# Designing a Minibinder for a Serralysin C-Terminal Domain, Change by Change

The surface this binder covers is a greasy patch with a polar rim. Target strands supply F80, I81 and F90, and a nearby loop adds F110 and L112. Around them lie charged and polar groups, including R61, E84 and S114, and stretches of backbone open to hydrogen bonding. The target is the peptidase M10 serralysin C-terminal domain-containing protein from Sphingomonas sp. NBWT7. Structures and binding effects here are all computed: plausible, perhaps, but predictions and not measurements.

Target sequence: MNGGSGNDTLLSSSGGGITRGGDGNDTIRGYGLVLGDAGSDTFVYDATSSYSGATIGDFTRGEDKMDLSALDIDYNNLSFIRAENYLVVFVVDDAGNYTGQGFAAKDVPFLLESDFLF

Starting binder sequence: DYTLTLKLTYPLPPISEKGASPEEKKEIRIYNKKLKDPKFRAKTLKSLEKFLINFFILNGMKPKKAKKRTPRILKKLEKKGGSLTVKINLKNQ

This is the structural model for those sequences.
């Protein structure tokens, strides 16, 4: 799935596969491998479960955002580990329980509060 | 049979403030403080345990074995200063 040029809103219709925003400032929802390509892109996560969420292959800190506003959480609800070359982000509730929500960013060393929308 | 190999790193190393803008330095300090916070670390380890149990089960490990092995893996990860390569032999079904 490719958005092409322009500011697009994309929704992956299936688990797996590749979703690309293309040029422009895109809003992308999906599972599997997700690429924003050029521009200031927003990767939206509203899945209710699973370590099998999206993998962002080209997140650019300072340019792109991860939109978690649908989850009603803040930065304190995020935990980070590294698995191979992926930064894995866990969503945990206020008691520290894993909610089943998570995603990964390839070749990203860290994420700061301003990399997210809450 | 196949081998599942996974390199895990936790806790992540702190971030240097060198060269960062004043706004970015504030965020880096929040991130680094979060890494040192015992409550945050306890939450992360609890969550990582559940994640790893599910990951191993989905890759063919029996549930009892996953629940037994995962606390050992996390203890070893902590002892080794936060980096551990895990190799698990799984039977082909």
């Amino acid at each position: 799935m490719n958005g092409g040029s322009g500011n697009d809103t994309l929704l992956s219709s299936s688990g797996g596969g590749i979703t690309r925003g293309g040029d422009g400032n895109d809003t992308i929802r999906g599972y599997g491998l997700v690429l924003g390509d050029a521009g200031s892109d927003t990767f939206v996560y509203d899945a209710t479960s699973s370590y099998s969420g999206a993998t962002i292959g080209d997140f650019t800190r300072g340019e792109d955002k991860m939109d978690l506003s649908a989850l009603d959480i803040d930065y304190n609800n995020l935990s980070f580990i590294r698995a191979e070359n992926y930064l894995v982000v866990f969503v945990v509730d206020d008691a520290g329980n894993y909610t089943g929500q998570g995603f990964a960013a390839k070749d990203v060393p860290f994420l700061l509060e301003s990399d997210f929308l809450f | 049979d196949y081998t599942l190999t996974l390199k895990l790193t936790y806790p992540l190393p702190p971030i240097s403030e060198k060269g960062a803008s004043p706004e970015e330095k504030k965020e880096i300090r929040i991130y680094n403080k979060k890494l040192k916070d015992p409550k945050f670390r306890a939450k992360t380890l609890k969550s990582l345990e559940k994640f790893l149990i599910n990951f191993f089960i989905l890759n063919g490990m029996k549930p009892k074995k996953a629940k037994k092995r995962t606390p050992r893996i996390l203890k070893k990860l902590e002892k080794k200063g936060g980096s551990l390569t895990v190799k698990i032999n799984l039977k082909n079904q």

The 93-residue binder lays strand 1 beside the target, where the backbones of K7 and T9 pair with those of E84 and R82. Helix 1 and helix 2 cover the rest. Each mutant below is compared with the parent, the best design so far.

## I15V

Problem: Binder residue I15 sits in the loop between strand 1 and helix 1. What happens when this greasy side chain becomes a slightly smaller one?

Solution: The model gives a predicted gain, so V15 enters the parent. I15 packs against the target's F110, and V15 does the same. Nearby, S47 gains contact with F90 while L48 loses it. Both side chains suit a greasy neighbor, but the contacts don't show why the smaller is preferred.

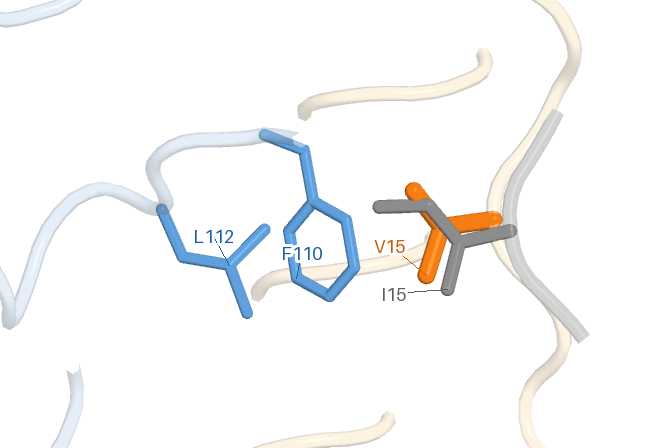
I15V beside target residues F110 and L112, with the old side chain gray, the new one orange and the target's residues blue. Only one of the repeated predictions is pictured each time, with dashes for its possible hydrogen bonds; a bond that most other predictions lack is treated as absent in the text.

## V15R

Problem: The same loop position now receives a long, positively charged side chain. Can arginine do valine's job?

Solution: The mutant is much less likely to bind, by the model, and the parent keeps V15. R15 still touches F110, but T44 loses S79, S47 loses F90 and K50 loses Y98, while L48 gains F90. A likely reason is that a charge is a poor partner for a greasy ring.

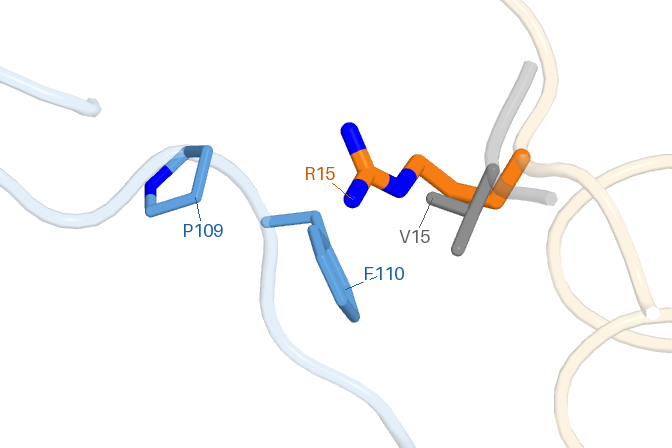
V15R beside target residues P109 and F110.

## L8Q, V15W, F40Y and F51L

Problem: Four changes arrive together: L8Q in strand 1, V15W in the loop, and F40Y and F51L in helix 2. Does the interface absorb them all?

Solution: This mutant falls far behind in the prediction, and the parent stands. In the parent, L8 packs on A83, V15 on F110 and F51 on F90, while F40 only grazes N76 and S79. The model finds no trustworthy placement for the mutant, so its contacts can't be read. Losing greasy surface at L8 may hurt, but no single change can be blamed.

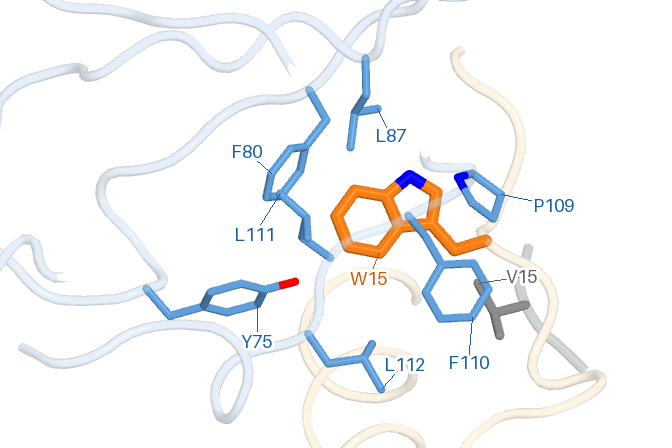
V15W laid onto the earlier design's pose, with target residues Y75, F80, L87, P109, F110, L111 and L112.

## L6R

Problem: L6 lies in strand 1, near the edge of the contact area. Does a positive charge help here, with the target's acidic E84 close by?

Solution: The change is expected to reduce affinity, so L6 stays. L6 has only a light touch on A83 and E84; R6 keeps just the one on E84, and no salt bridge appears. T9 and L48 even gain contacts, with R82 and F90. The contacts leave the loss largely unexplained.

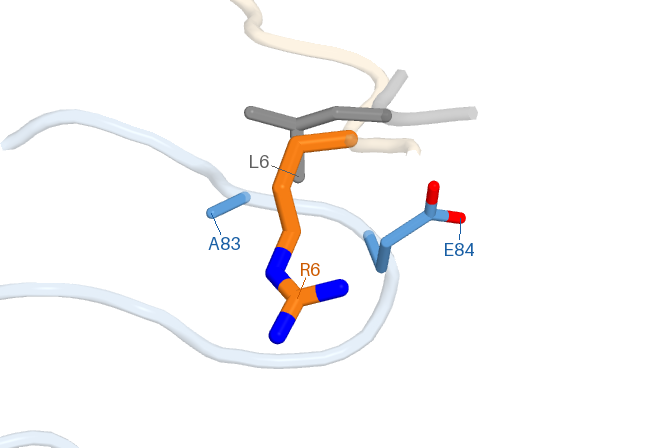
L6R beside target residues A83 and E84.

## L48V

Problem: L48 is on helix 2, facing the greasy part of the target. How much does trimming it to valine matter?

Solution: Hardly at all: predicted affinity is essentially unchanged, and the parent keeps L48. The leucine packs on I81, while V48 packs on both I81 and F90. Both side chains are greasy, which probably explains why the swap is tolerated.

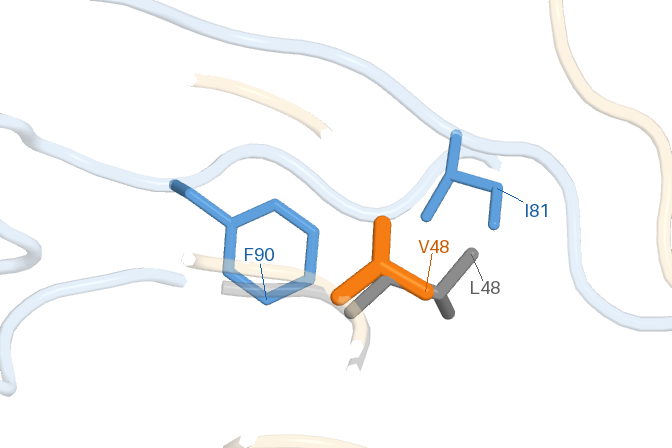
L48V beside target residues I81 and F90.

## L12K, E27Y, F40Y and K43R

Problem: This mutant combines L12K in the loop, E27Y in helix 1, and F40Y and K43R in helix 2. What becomes of the complex?

Solution: A large predicted loss follows, and the parent is unchanged. There, L12 packs on F80, I81 and R82; E27 contacts L112 and hydrogen-bonds to S114; K43 packs on V92 and G96. The mutant has no reliable modelled placement to compare. Putting a charge at greasy L12 is a plausible culprit, though the four changes can't be separated.

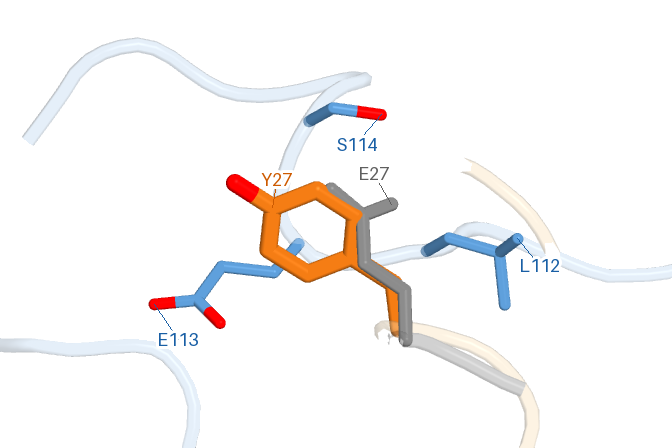
E27Y laid onto the earlier design's pose, with target residues L112, E113 and S114.

## K7N

Problem: K7 belongs to strand 1 and lies next to the target's E84. Is its positive charge needed?

Solution: The mutant ranks level with the parent, which keeps K7. The backbone hydrogen bonds to E84 survive, and N7 also packs on that residue. Since the backbone makes those bonds, the side chain may have some freedom.

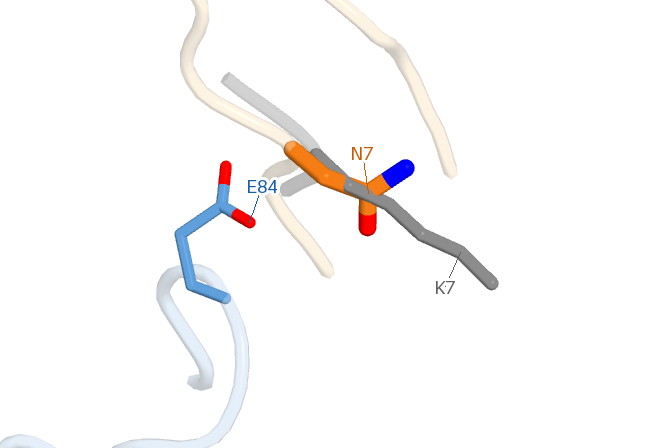
K7N beside target residue E84.

## T9F

Problem: T9 also pairs through strand 1, opposite the target's R82. Does a large aromatic ring add anything?

Solution: No clear difference is predicted, and T9 remains in the parent. The backbone pairing with R82 is kept, F9 packs on R82, and L48 gains contact with F90. The extra contacts simply bring no predicted benefit.

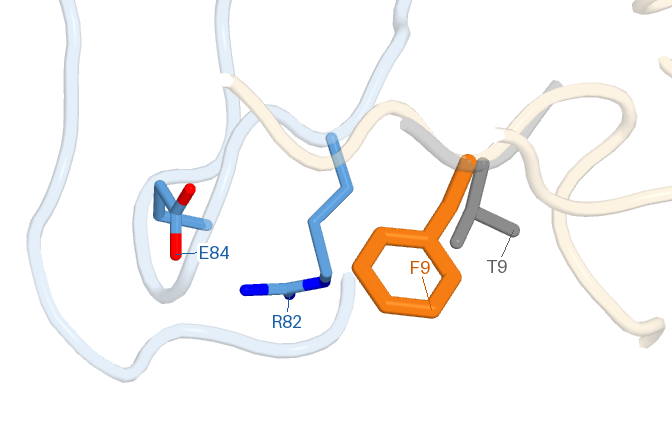
T9F beside target residues R82 and E84.

## F40Y

Problem: F40 sits on helix 2, over a mixed stretch of target strand. What does adding one hydroxyl group do?

Solution: The change is expected to enhance affinity, and Y40 joins the parent. F40 only brushes N76 and S79; Y40 packs on S79 and its side chain hydrogen-bonds to the backbone of F80. T9 and K34 also gain contacts, with R82 and F80. The likely advantage is a polar group that phenylalanine lacks, on a ring of similar size.

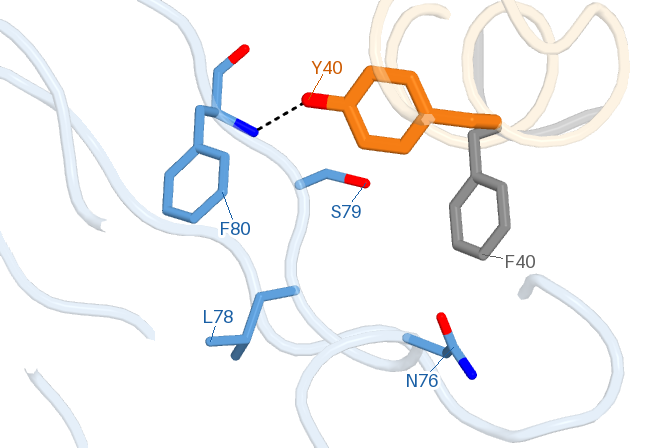
F40Y beside target residues N76, L78, S79 and F80.

## L12Y, V15R, E27K and F51V

Problem: The next mutant carries L12Y and V15R in the loop, E27K in helix 1 and F51V in helix 2. Can the new parent take all four?

Solution: It comes out far behind in the prediction, and nothing is carried forward. The parent's L12 covers F80, I81 and R82, V15 meets F110, E27 hydrogen-bonds to S114, and F51 packs on F90. No dependable arrangement replaces these. V15R is a reasonable suspect, having done badly alone, but the other three may contribute.

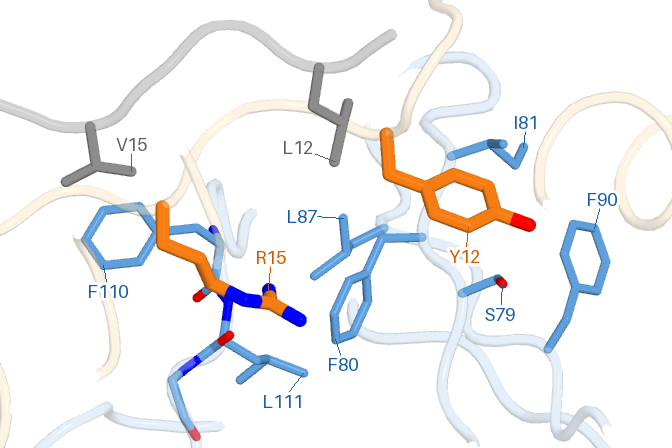
L12Y and V15R laid onto the earlier design's pose, with target residues S79, F80, I81, L87, F90, F110, L111 and L112.

## T9D, V15M, I30W and K43Y

Problem: Here T9D alters strand 1, V15M the loop, I30W helix 1 and K43Y helix 2. Do they work as a set?

Solution: By the model, this mutant is far less likely to bind, so the parent holds. In it, T9 pairs with and packs on R82, V15 packs on F110, I30 lightly touches Y75, and K43 packs on V92 and G96. The mutant's pose is too uncertain to show what replaces them, and the cause can't be assigned to one change.

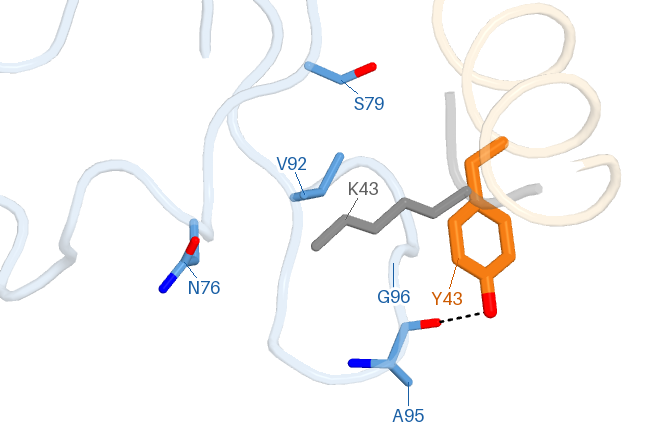
K43Y beside target residues N76, S79, V92, A95 and G96.

## P11L, E27D, K43R and V86E

Problem: This set spans P11L in the loop, E27D in helix 1, K43R in helix 2 and V86E in strand 2. Positions 11 and 86 have no steady contact with the target. What is the combined effect?

Solution: The mutant ranks higher, and all four changes enter the parent. K43 packs on V92 and G96; R43 keeps V92 and adds side-chain hydrogen bonds to S79 and to the backbone of N76 and L78. D27 keeps a hydrogen bond to S114 but sits near the like-charged E113. Arginine's extra hydrogen-bonding capacity may help, yet the gain belongs to the set.

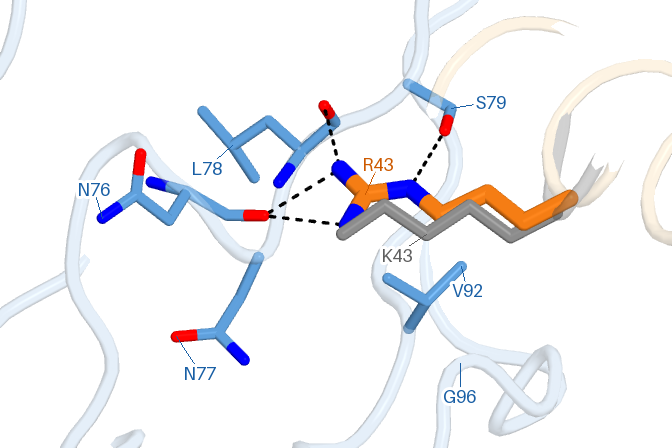
K43R beside target residues N76, N77, L78, S79, V92 and G96.

## K7W, L12W, L35A and F51M

Problem: Two tryptophans come in with K7W and L12W, while L35A trims helix 1 and F51M alters helix 2. Does more aromatic bulk pay?

Solution: The prediction shows a severe loss, and the parent stays. W7 still packs on E84 but loses the backbone pairing. W12 trades I81 for S79, keeps F80 and gains a backbone bond to it. M51 holds F90 and adds Y98, while A35 gives up a light touch on F80. The lost pairing may matter, but the changes aren't separated.

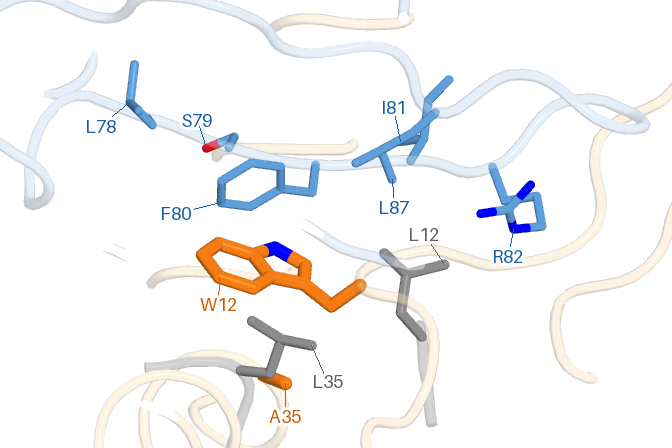
L12W and L35A beside target residues L78, S79, F80, I81, R82 and L87.

## L48A

Problem: Helix 2's L48 is cut back to a single methyl group. Does the interface miss the rest?

Solution: The mutant is about as likely to bind as the parent, by the model, and L48 is retained. L48 packs on F90, whereas A48 only skims I81 and F90. F51 picks up contacts with I81 and V88, which may compensate.

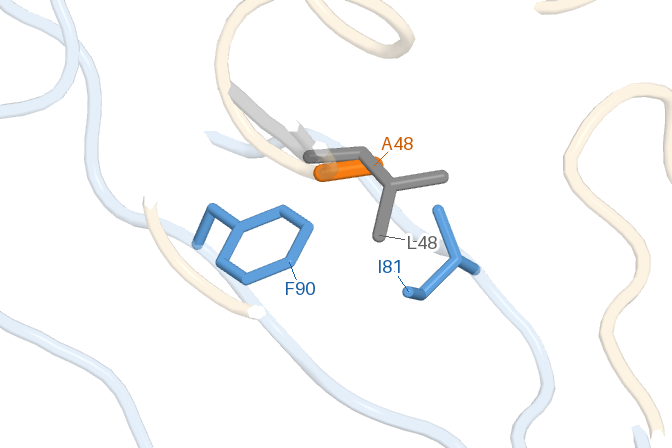
L48A beside target residues I81 and F90.

## L48D

Problem: The same helix 2 position now takes a negative charge. Is aspartate as acceptable as a smaller greasy residue?

Solution: Affinity is expected to drop sharply, and the parent keeps L48. D48 leaves F90 and packs on Y98 instead; K7 loses its packing on E84, and L12 loses I81. Since valine and alanine are tolerated here, the charge, more than the lost size, looks like the problem.

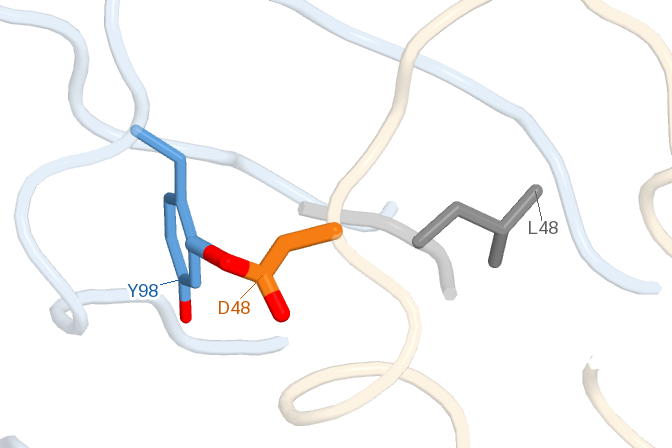
L48D beside target residue Y98, with the old binder laid onto the new pose.

## Y31F, L35M, R43L and F51L

Problem: Y31F and L35M alter helix 1, while R43L and F51L alter helix 2. Can greasy side chains replace the polar groups of Y31 and R43?

Solution: This mutant ranks lower, so the parent is kept. F31 still packs on F80, F110 and L112, M35 packs on F80, and L51 touches F90 and Y98. L43, however, packs only on G96, without arginine's hydrogen bonds to N76, L78 and S79. That loss may well contribute, though it isn't tested alone.

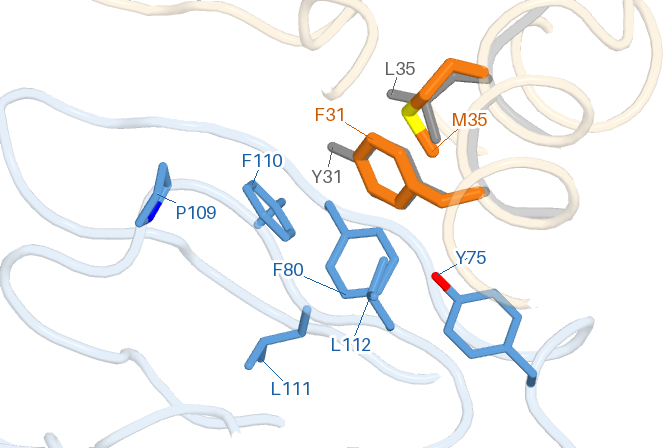
Y31F and L35M beside target residues Y75, F80, P109, F110, L111 and L112.

## Y10F, Y31E, L48Q and F51Y

Problem: Y10F changes the loop, Y31E helix 1, and L48Q and F51Y helix 2. How does the greasy center respond?

Solution: The model predicts a heavy loss, leaving the parent in place. There, Y31 packs on F80, F110 and L112, L48 and F51 pack on F90, and Y10 lightly touches F80 and I81. The mutant yields no credible pose. A charge at Y31 fits this greasy setting poorly, but blame can't be divided among the four.

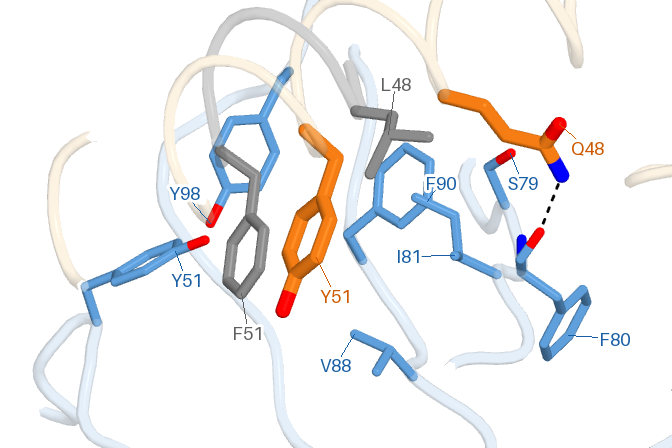
F51Y and L48Q beside target residues Y51, S79, F80, I81, V88, F90 and Y98.

## The best design and what the target wants

The best design is the mutant that brought in P11L, E27D, K43R and V86E, on top of I15V and F40Y. It is predicted to bind far better than the start.

Best binder sequence: DYTLTLKLTYLLPPVSEKGASPEEKKDIRIYNKKLKDPKYRARTLKSLEKFLINFFILNGMKPKKAKKRTPRILKKLEKKGGSLTEKINLKNQ

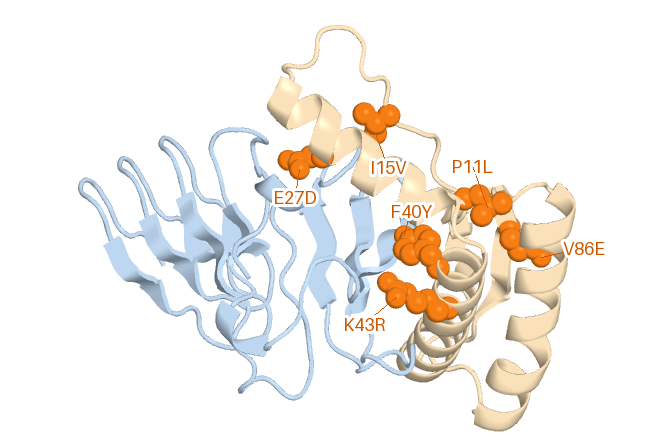
The whole complex, with the target pale blue, the binder pale orange and the side chains that differ from the start as orange spheres.

The predictions favor a greasy center with well-placed polar groups around it. Position 15 wants a modest greasy side chain against F110: valine beats isoleucine, and arginine does badly. L12, Y31 and F51 cover F80, F90 and their neighbors, and no set that alters them ranks higher, though none tests them alone. Position 48 accepts leucine, valine or alanine, but not aspartate.

On the polar side, position 40 favors tyrosine, which packs on S79 and bonds to F80's backbone. Arginine at 43 makes promising bonds to N76, L78 and S79, but its benefit is never isolated. Position 27 keeps a bond to S114 with either acid; whether aspartate is better remains open.

Strand 1 should keep its backbone pairing with R82 and E84. Side chains at 7 and 9 look flexible, since K7N and T9F change little, but L6R is unfavorable. Above all, the predictions advise against placing charges in the greasy center, and against reading a combined result as a verdict on any one change.